User: My target is an Hpt domain-containing protein from Pannonibacter: MALAADEEAAFDRDRYGPTPPVRRAQLAEATFGNRDLEQEVLRLFLTQSQTLVCRLGDVEAAPERADLVHTLKGSARAIGADRLAGVCETVEAELRAGEAPAMLTLVSLVEEAQDYIRRVLLA

The starting design is a 65-residue minibinder: SMSLEDIAYLDGSEAPARLGKIAKERLSDEKFEKVMKEVFKMMMEGEESMEEILEKFEEMIEEAL

Backbone model:
Amino acid sequence: MALAADEEAAFDRDRYGPTPPVRRAQLAEATFGNRDLEQEVLRLFLTQSQTLVCRLGDVEAAPERADLVHTLKGSARAIGADRLAGVCETVEAELRAGEAPAMLTLVSLVEEAQDYIRRVLLA
Amino acid sequence: SMSLEDIAYLDGSEAPARLGKIAKERLSDEKFEKVMKEVFKMMMEGEESMEEILEKFEEMIEEAL
């Protein structure tokens, strides 16, 4: 257990630096080290984030898009994806203000978090 | 100790740890896992406010005791 946690921290640092797409230590704290629960939460994020991104591609009206981004922001916060949550907050505000949203940046960060999570789940 | 209503005003990234502590202190490991899975699911689905999630959390805790 302790050895595996040290190996995970070193792996994240080597690949992602000090700010990985997901703060796994926060998730481990919330789940009290329950690895099965951690994996289920990460799988829920994969499913939910993909659903929300697909719906963002189907919905054109800014208020409805803002609601989807708001939901994605909550999902990102739940798993400690702080950079994604910050971009979601910015994009939500842009959509509600009628400004050009940084949607490509948001999608790129979702994909980064999803890729990171898939690697964590395969390890 | 912080009330559940005080938790509703925290950054959403902090709520899981606080609810996890409460659930861990009160429930068996099996019931802790069940309750926390539902908490994360509700937060991700976005259908309910944090206040509504906290109300359901309290109900789940009482039923599990």

How does it sit?

Advisor: All structures and binding effects discussed here are computed, not measured. The binder's third helix lays F40, M43 and M44 across a largely nonpolar target patch including V41, L44 and A78. Its second helix meets target E29, A30 and F32, while the preceding loop reaches target Q26 and R77. Each mutant is compared with the parent sequence, the best design so far.

User: Is F to M at position 32, with E to K at position 33, an upgrade or a downgrade?

Advisor: A predicted downgrade. The lysine forms a salt bridge with target D36, but methionine only grazes target T31 and F32, where the ring rested. Losing that packing may outweigh the charge pairing.

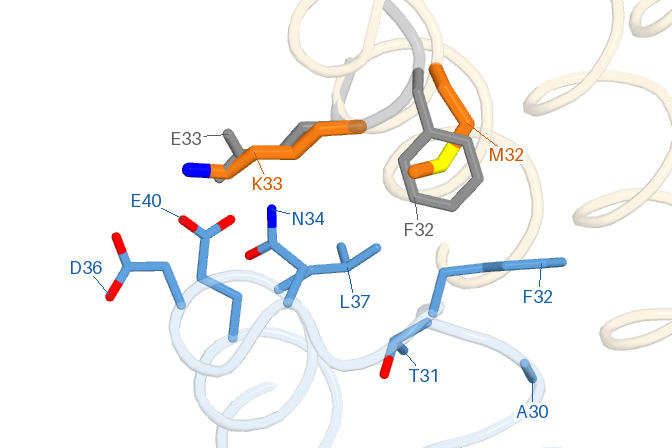
F to M at position 32 and E to K at position 33, old side chains gray and new orange, with target residues including F32 and D36 in blue. Each close-up shows one of several predicted models, with close polar atoms joined by dashes; only those that persist from model to model count as bonds in the text.

User: Should G to M at position 20 be avoided?

Advisor: Yes, predicted binding drops sharply. The glycine just brushes target A30 and F32, and the mutant has no reliable placement, suggesting little room for a side chain.

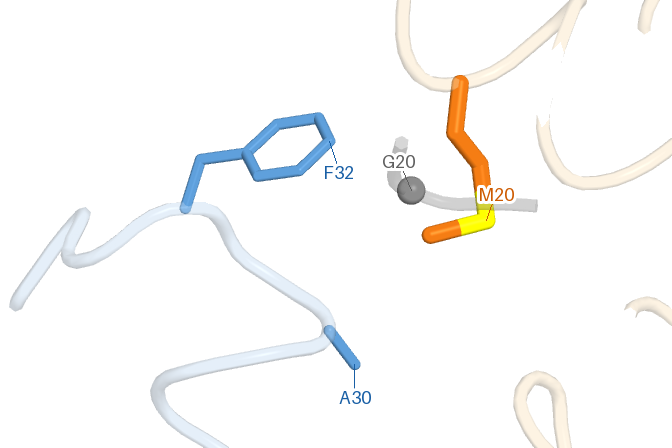
G to M at position 20, beside target A30 and F32.

User: True or false: A to L at position 17 weakens binding.

Advisor: True, it is predicted to be far weaker. Alanine fits against target E29 and A30, whereas leucine meets target F32, and binder S13 loses its backbone hydrogen bond to target Q26. The bulk probably disrupts a close fit.

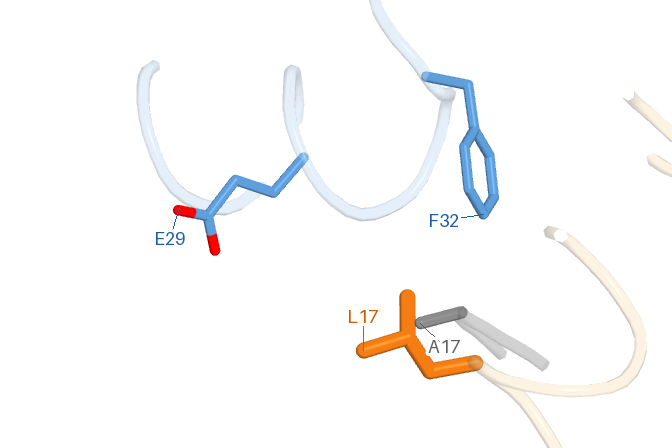
A to L at position 17 near target E29 and F32, with the old binder overlaid on the new pose.

User: I'm tempted to skip S to Y at position 13 with G to Y at position 20. Would I miss a better binder?

Advisor: No, expected binding falls steeply. The serine touched target Q26 and R77, but with both tyrosines no dependable arrangement emerges. Crowding at position 20 could be enough, though either replacement may contribute.

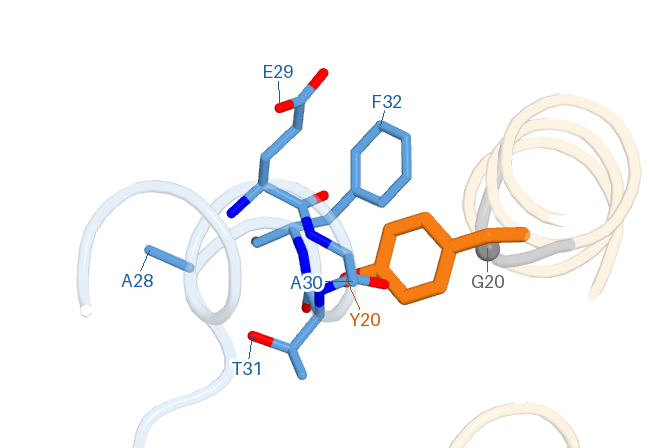
G to Y at position 20 near target A30 and F32, with the mutant overlaid on the earlier pose.

User: Is M to I at position 44 a step up or down?

Advisor: A predicted step up, and it becomes the parent sequence. Isoleucine keeps target V41 and L44, trading packing against F45, S75 and A78 for Q48. Binder E45 gains a backbone hydrogen bond to target Q48, so the shorter, branched side chain may seat the helix better.

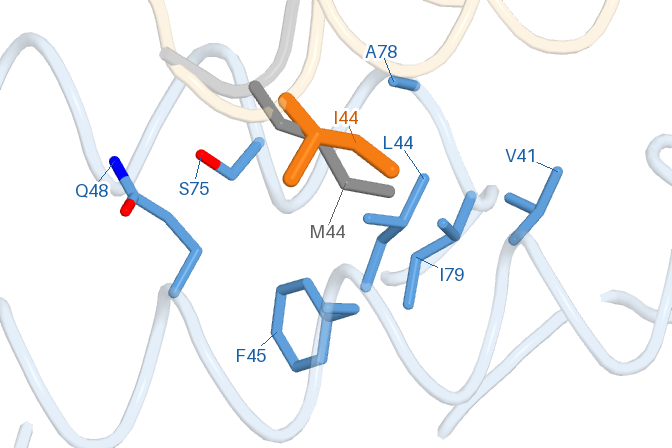
M to I at position 44, among target V41, L44, Q48 and S75.

User: Should I steer clear of G to I at position 20?

Advisor: Yes, modelled binding is much weaker. Isoleucine reaches target F32, but binder S13 loses target Q26 and R77, and binder A17 loses target E29. Bulk here seems to lever neighbouring contacts apart.

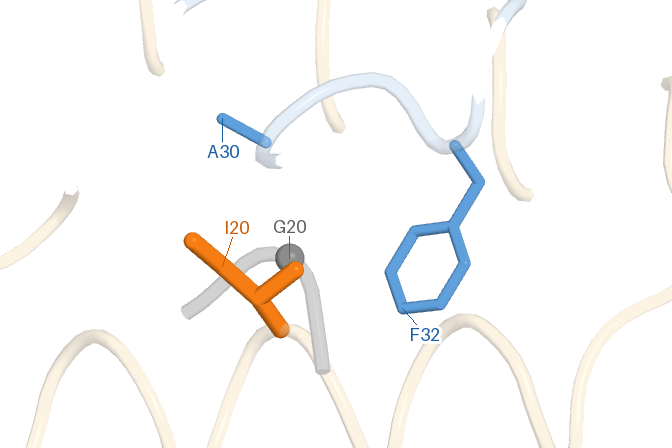
G to I at position 20, beside target A30 and F32.

User: True or false: G to L at position 12, with K to I at position 24, makes a weaker binder.

Advisor: True, by a wide predicted margin. Isoleucine meets target F32 as lysine did, but leucine finds no lasting partner where glycine skimmed target R77 and A78. Binder S13 and A17 also lose contacts, and neither replacement can be blamed alone.

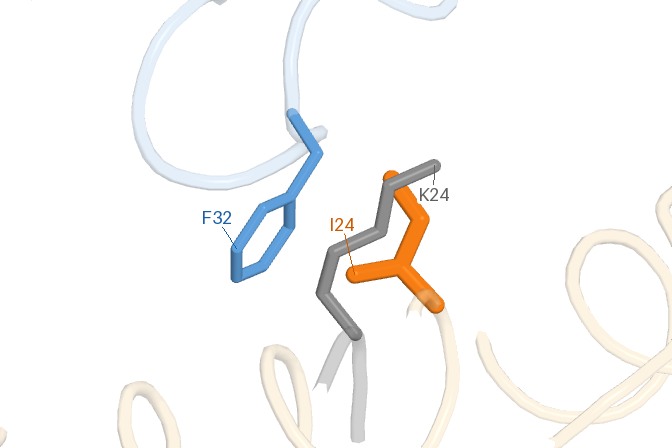
K to I at position 24, beside target F32.

User: Would dropping E to K at position 33 with I to M at position 44 cost me a better binder?

Advisor: No, computed binding declines. Lysine pairs with target E40 and methionine regains target F45, but binder E45 loses its hydrogen bond to target Q48. Undoing the helpful isoleucine is the likely cause.

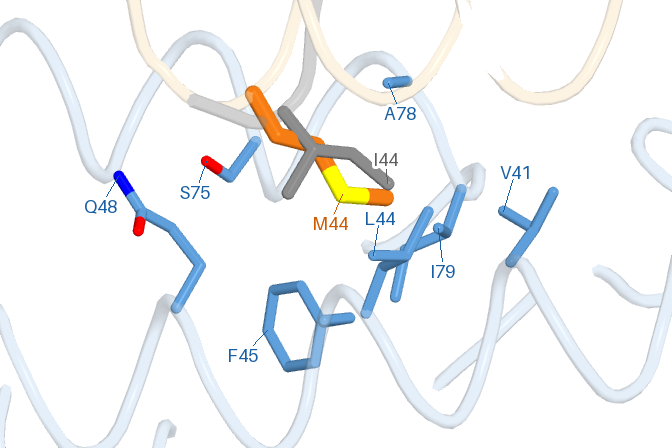
I to M at position 44, among target L44, F45 and Q48.

User: Upgrade or downgrade: K to Y at position 37 with M to I at position 43?

Advisor: A predicted upgrade, and both join the parent sequence. Tyrosine gives up a salt bridge to target E40 but lies across target L37, E40 and L44, and binder K41 now also meets that L44. Isoleucine has less contact with target A78 than methionine had. The ring's broad packing plausibly helps, though this pair cannot separate the effects.

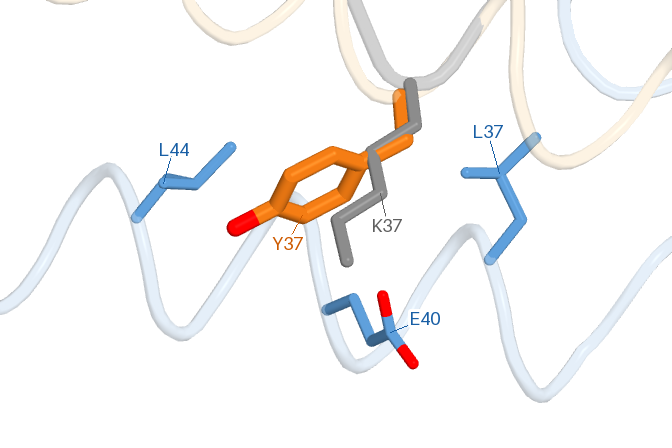
K to Y at position 37, beside target L37, E40 and L44.

User: Should F to V at position 32 with E to N at position 45 be avoided?

Advisor: Yes, expected binding drops. Asparagine preserves the backbone hydrogen bond to target Q48, but valine loses hold of target T31 and F32, probably because it is too short. Binder D11 also loses its salt bridge to target R77.

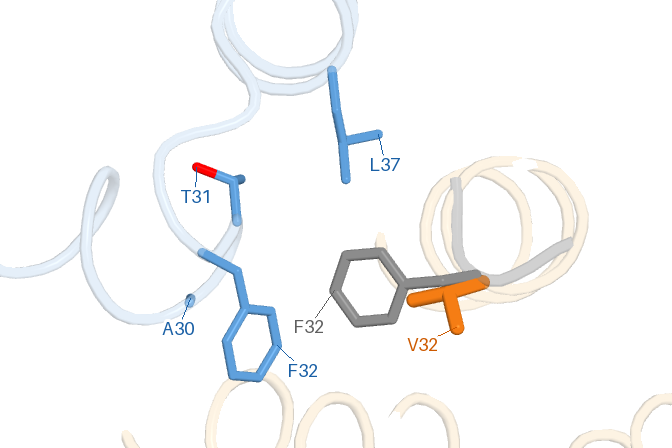
F to V at position 32, near target T31 and F32.

User: True or false: K to L at position 24 with Y to K at position 37 weakens binding.

Advisor: True, the predicted loss is large. Leucine still touches target F32, but lysine lacks the tyrosine's contact with target L44. The binder shifts, and its loop lets go of target R77. This fits a useful role for tyrosine without clearing the leucine.

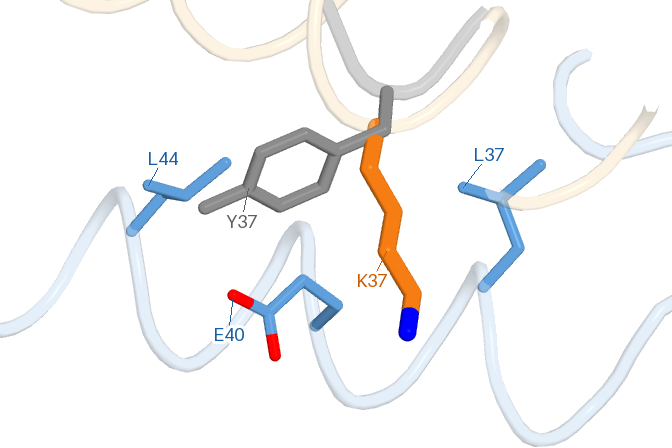
Y to K at position 37, beside target L37, E40 and L44.

User: If I leave out E to K at position 33 alone, do I miss an improvement?

Advisor: No, modelled binding is about the same, so glutamate stays. Lysine replaces a like-charge approach to target D36 with salt bridges to target D36 and E40. Those contacts don't explain the flat result.

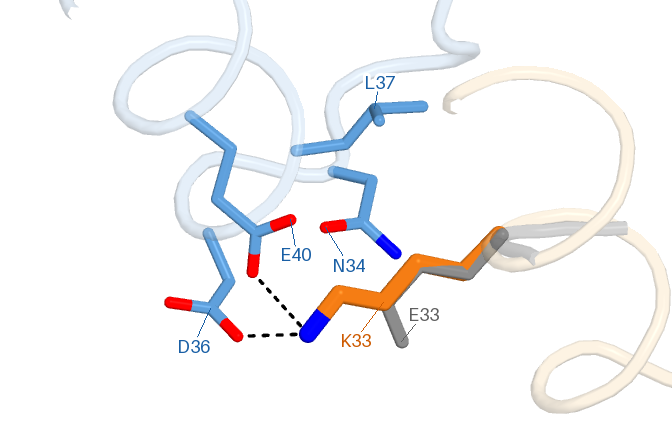
E to K at position 33, near target D36, L37 and E40.

User: Is S to Q at position 13 with F to T at position 32 an upgrade or a downgrade?

Advisor: A computed downgrade. Glutamine keeps target R77 and adds a hydrogen bond to target D82, but threonine loses target T31 and F32, and binder F40 leaves target L27. The missing ring is again a suspect.

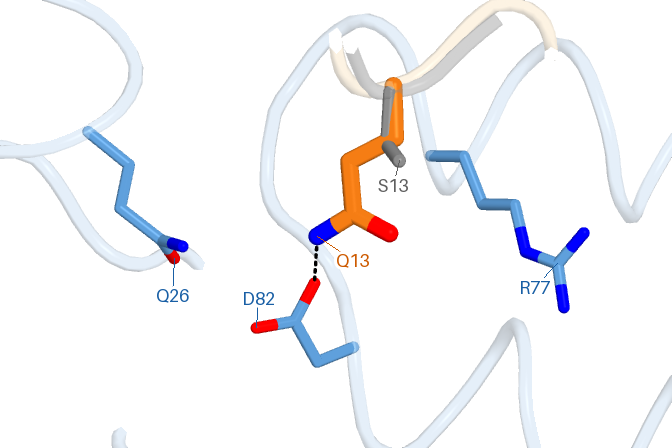
S to Q at position 13, near target Q26, R77 and D82.

User: Is K to H at position 24 one to avoid?

Advisor: Not necessarily; it is predicted to be neutral, and the parent sequence stays. Histidine rests against target F32 as lysine does, apparently filling the same role, although binder D11 loses its salt bridge to target R77.

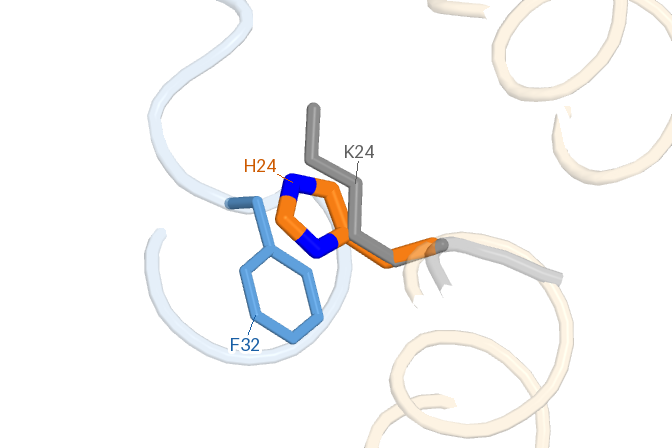
K to H at position 24, beside target F32.

User: True or false: D to E at position 6 with G to S at position 12 makes a weaker binder.

Advisor: False, predicted binding strengthens, and both carry forward. Where glycine made only glancing contact, serine hydrogen-bonds to the backbone of target G74 and nestles against target A78. Position 6 has no stable target contact either way, so serine is the likelier contributor, though it is not tested alone.

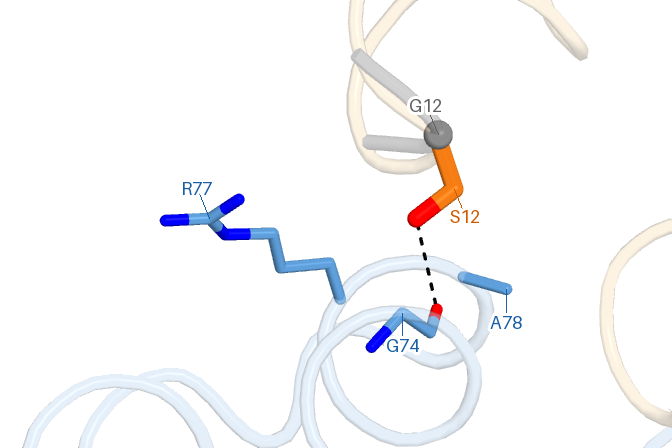
G to S at position 12, beside target G74, R77 and A78.

User: I'm tempted to drop I to M at both positions 43 and 44. Would I lose a better binder?

Advisor: No, predicted binding is far worse. Position 43 loses its faint touch on target G74 and A78. Binder M44 reaches target F45 but abandons target Q48, as does binder E45, again suggesting that Q48 matters.

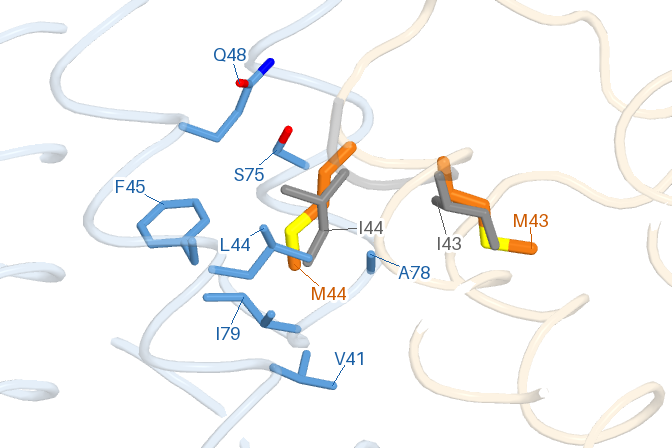
I to M at positions 43 and 44, near target F45, Q48 and A78.

User: On this parent sequence, is E to K at position 33 an upgrade or a downgrade?

Advisor: Neither; it is a predicted sideways move and is not kept. Lysine retains target L37 and leans on target D36 without a salt bridge. Removing the like charge seems to matter little.

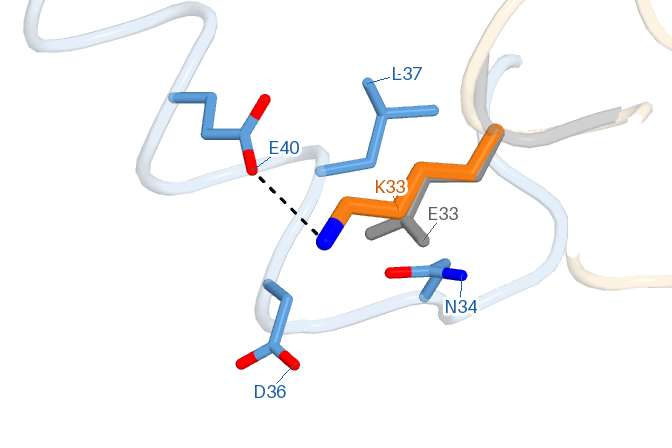
E to K at position 33, near target D36 and L37.

User: Which design comes out best?

Advisor: The one carrying E6, S12, Y37, I43 and I44, which is predicted to bind far better than the start, with a confidently modelled interface: SMSLEEIAYLDSSEAPARLGKIAKERLSDEKFEKVMYEVFKMIIEGEESMEEILEKFEEMIEEAL

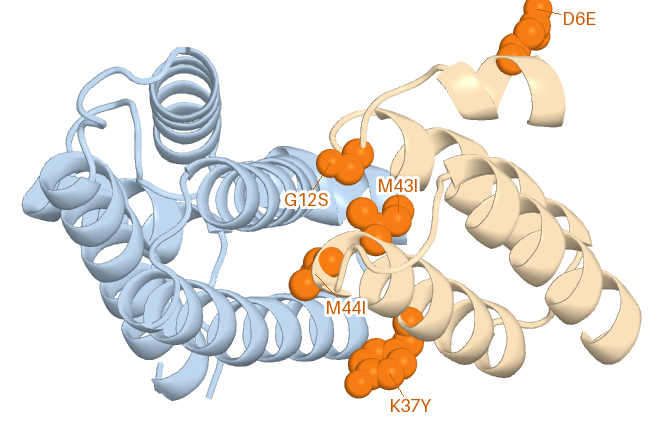
The whole final complex, target pale blue and binder pale orange, with side chains that differ from the start as orange spheres.

User: What does this target want from a binder?

Advisor: The predictions favor an aromatic, nonpolar face on the binder's third helix: F32 against target T31 and F32, Y37 across target L37, E40 and L44, and branched I44 by target L44 and Q48. Binder F40 sits centrally, though it is never varied, and backbone hydrogen bonds to target Q48 and S75 complete this face.

Elsewhere they favor small binder residues: S12 by target G74, S13 by target Q26 and R77, and A17 and G20 near target A30. Binder position 24 accepts lysine or histidine against target F32, and reversing the charge at 33 brings no predicted gain. They argue against bulk at 17 or 20, methionine at 44 and, judging only from paired replacements, giving up the rings at 32 or 37.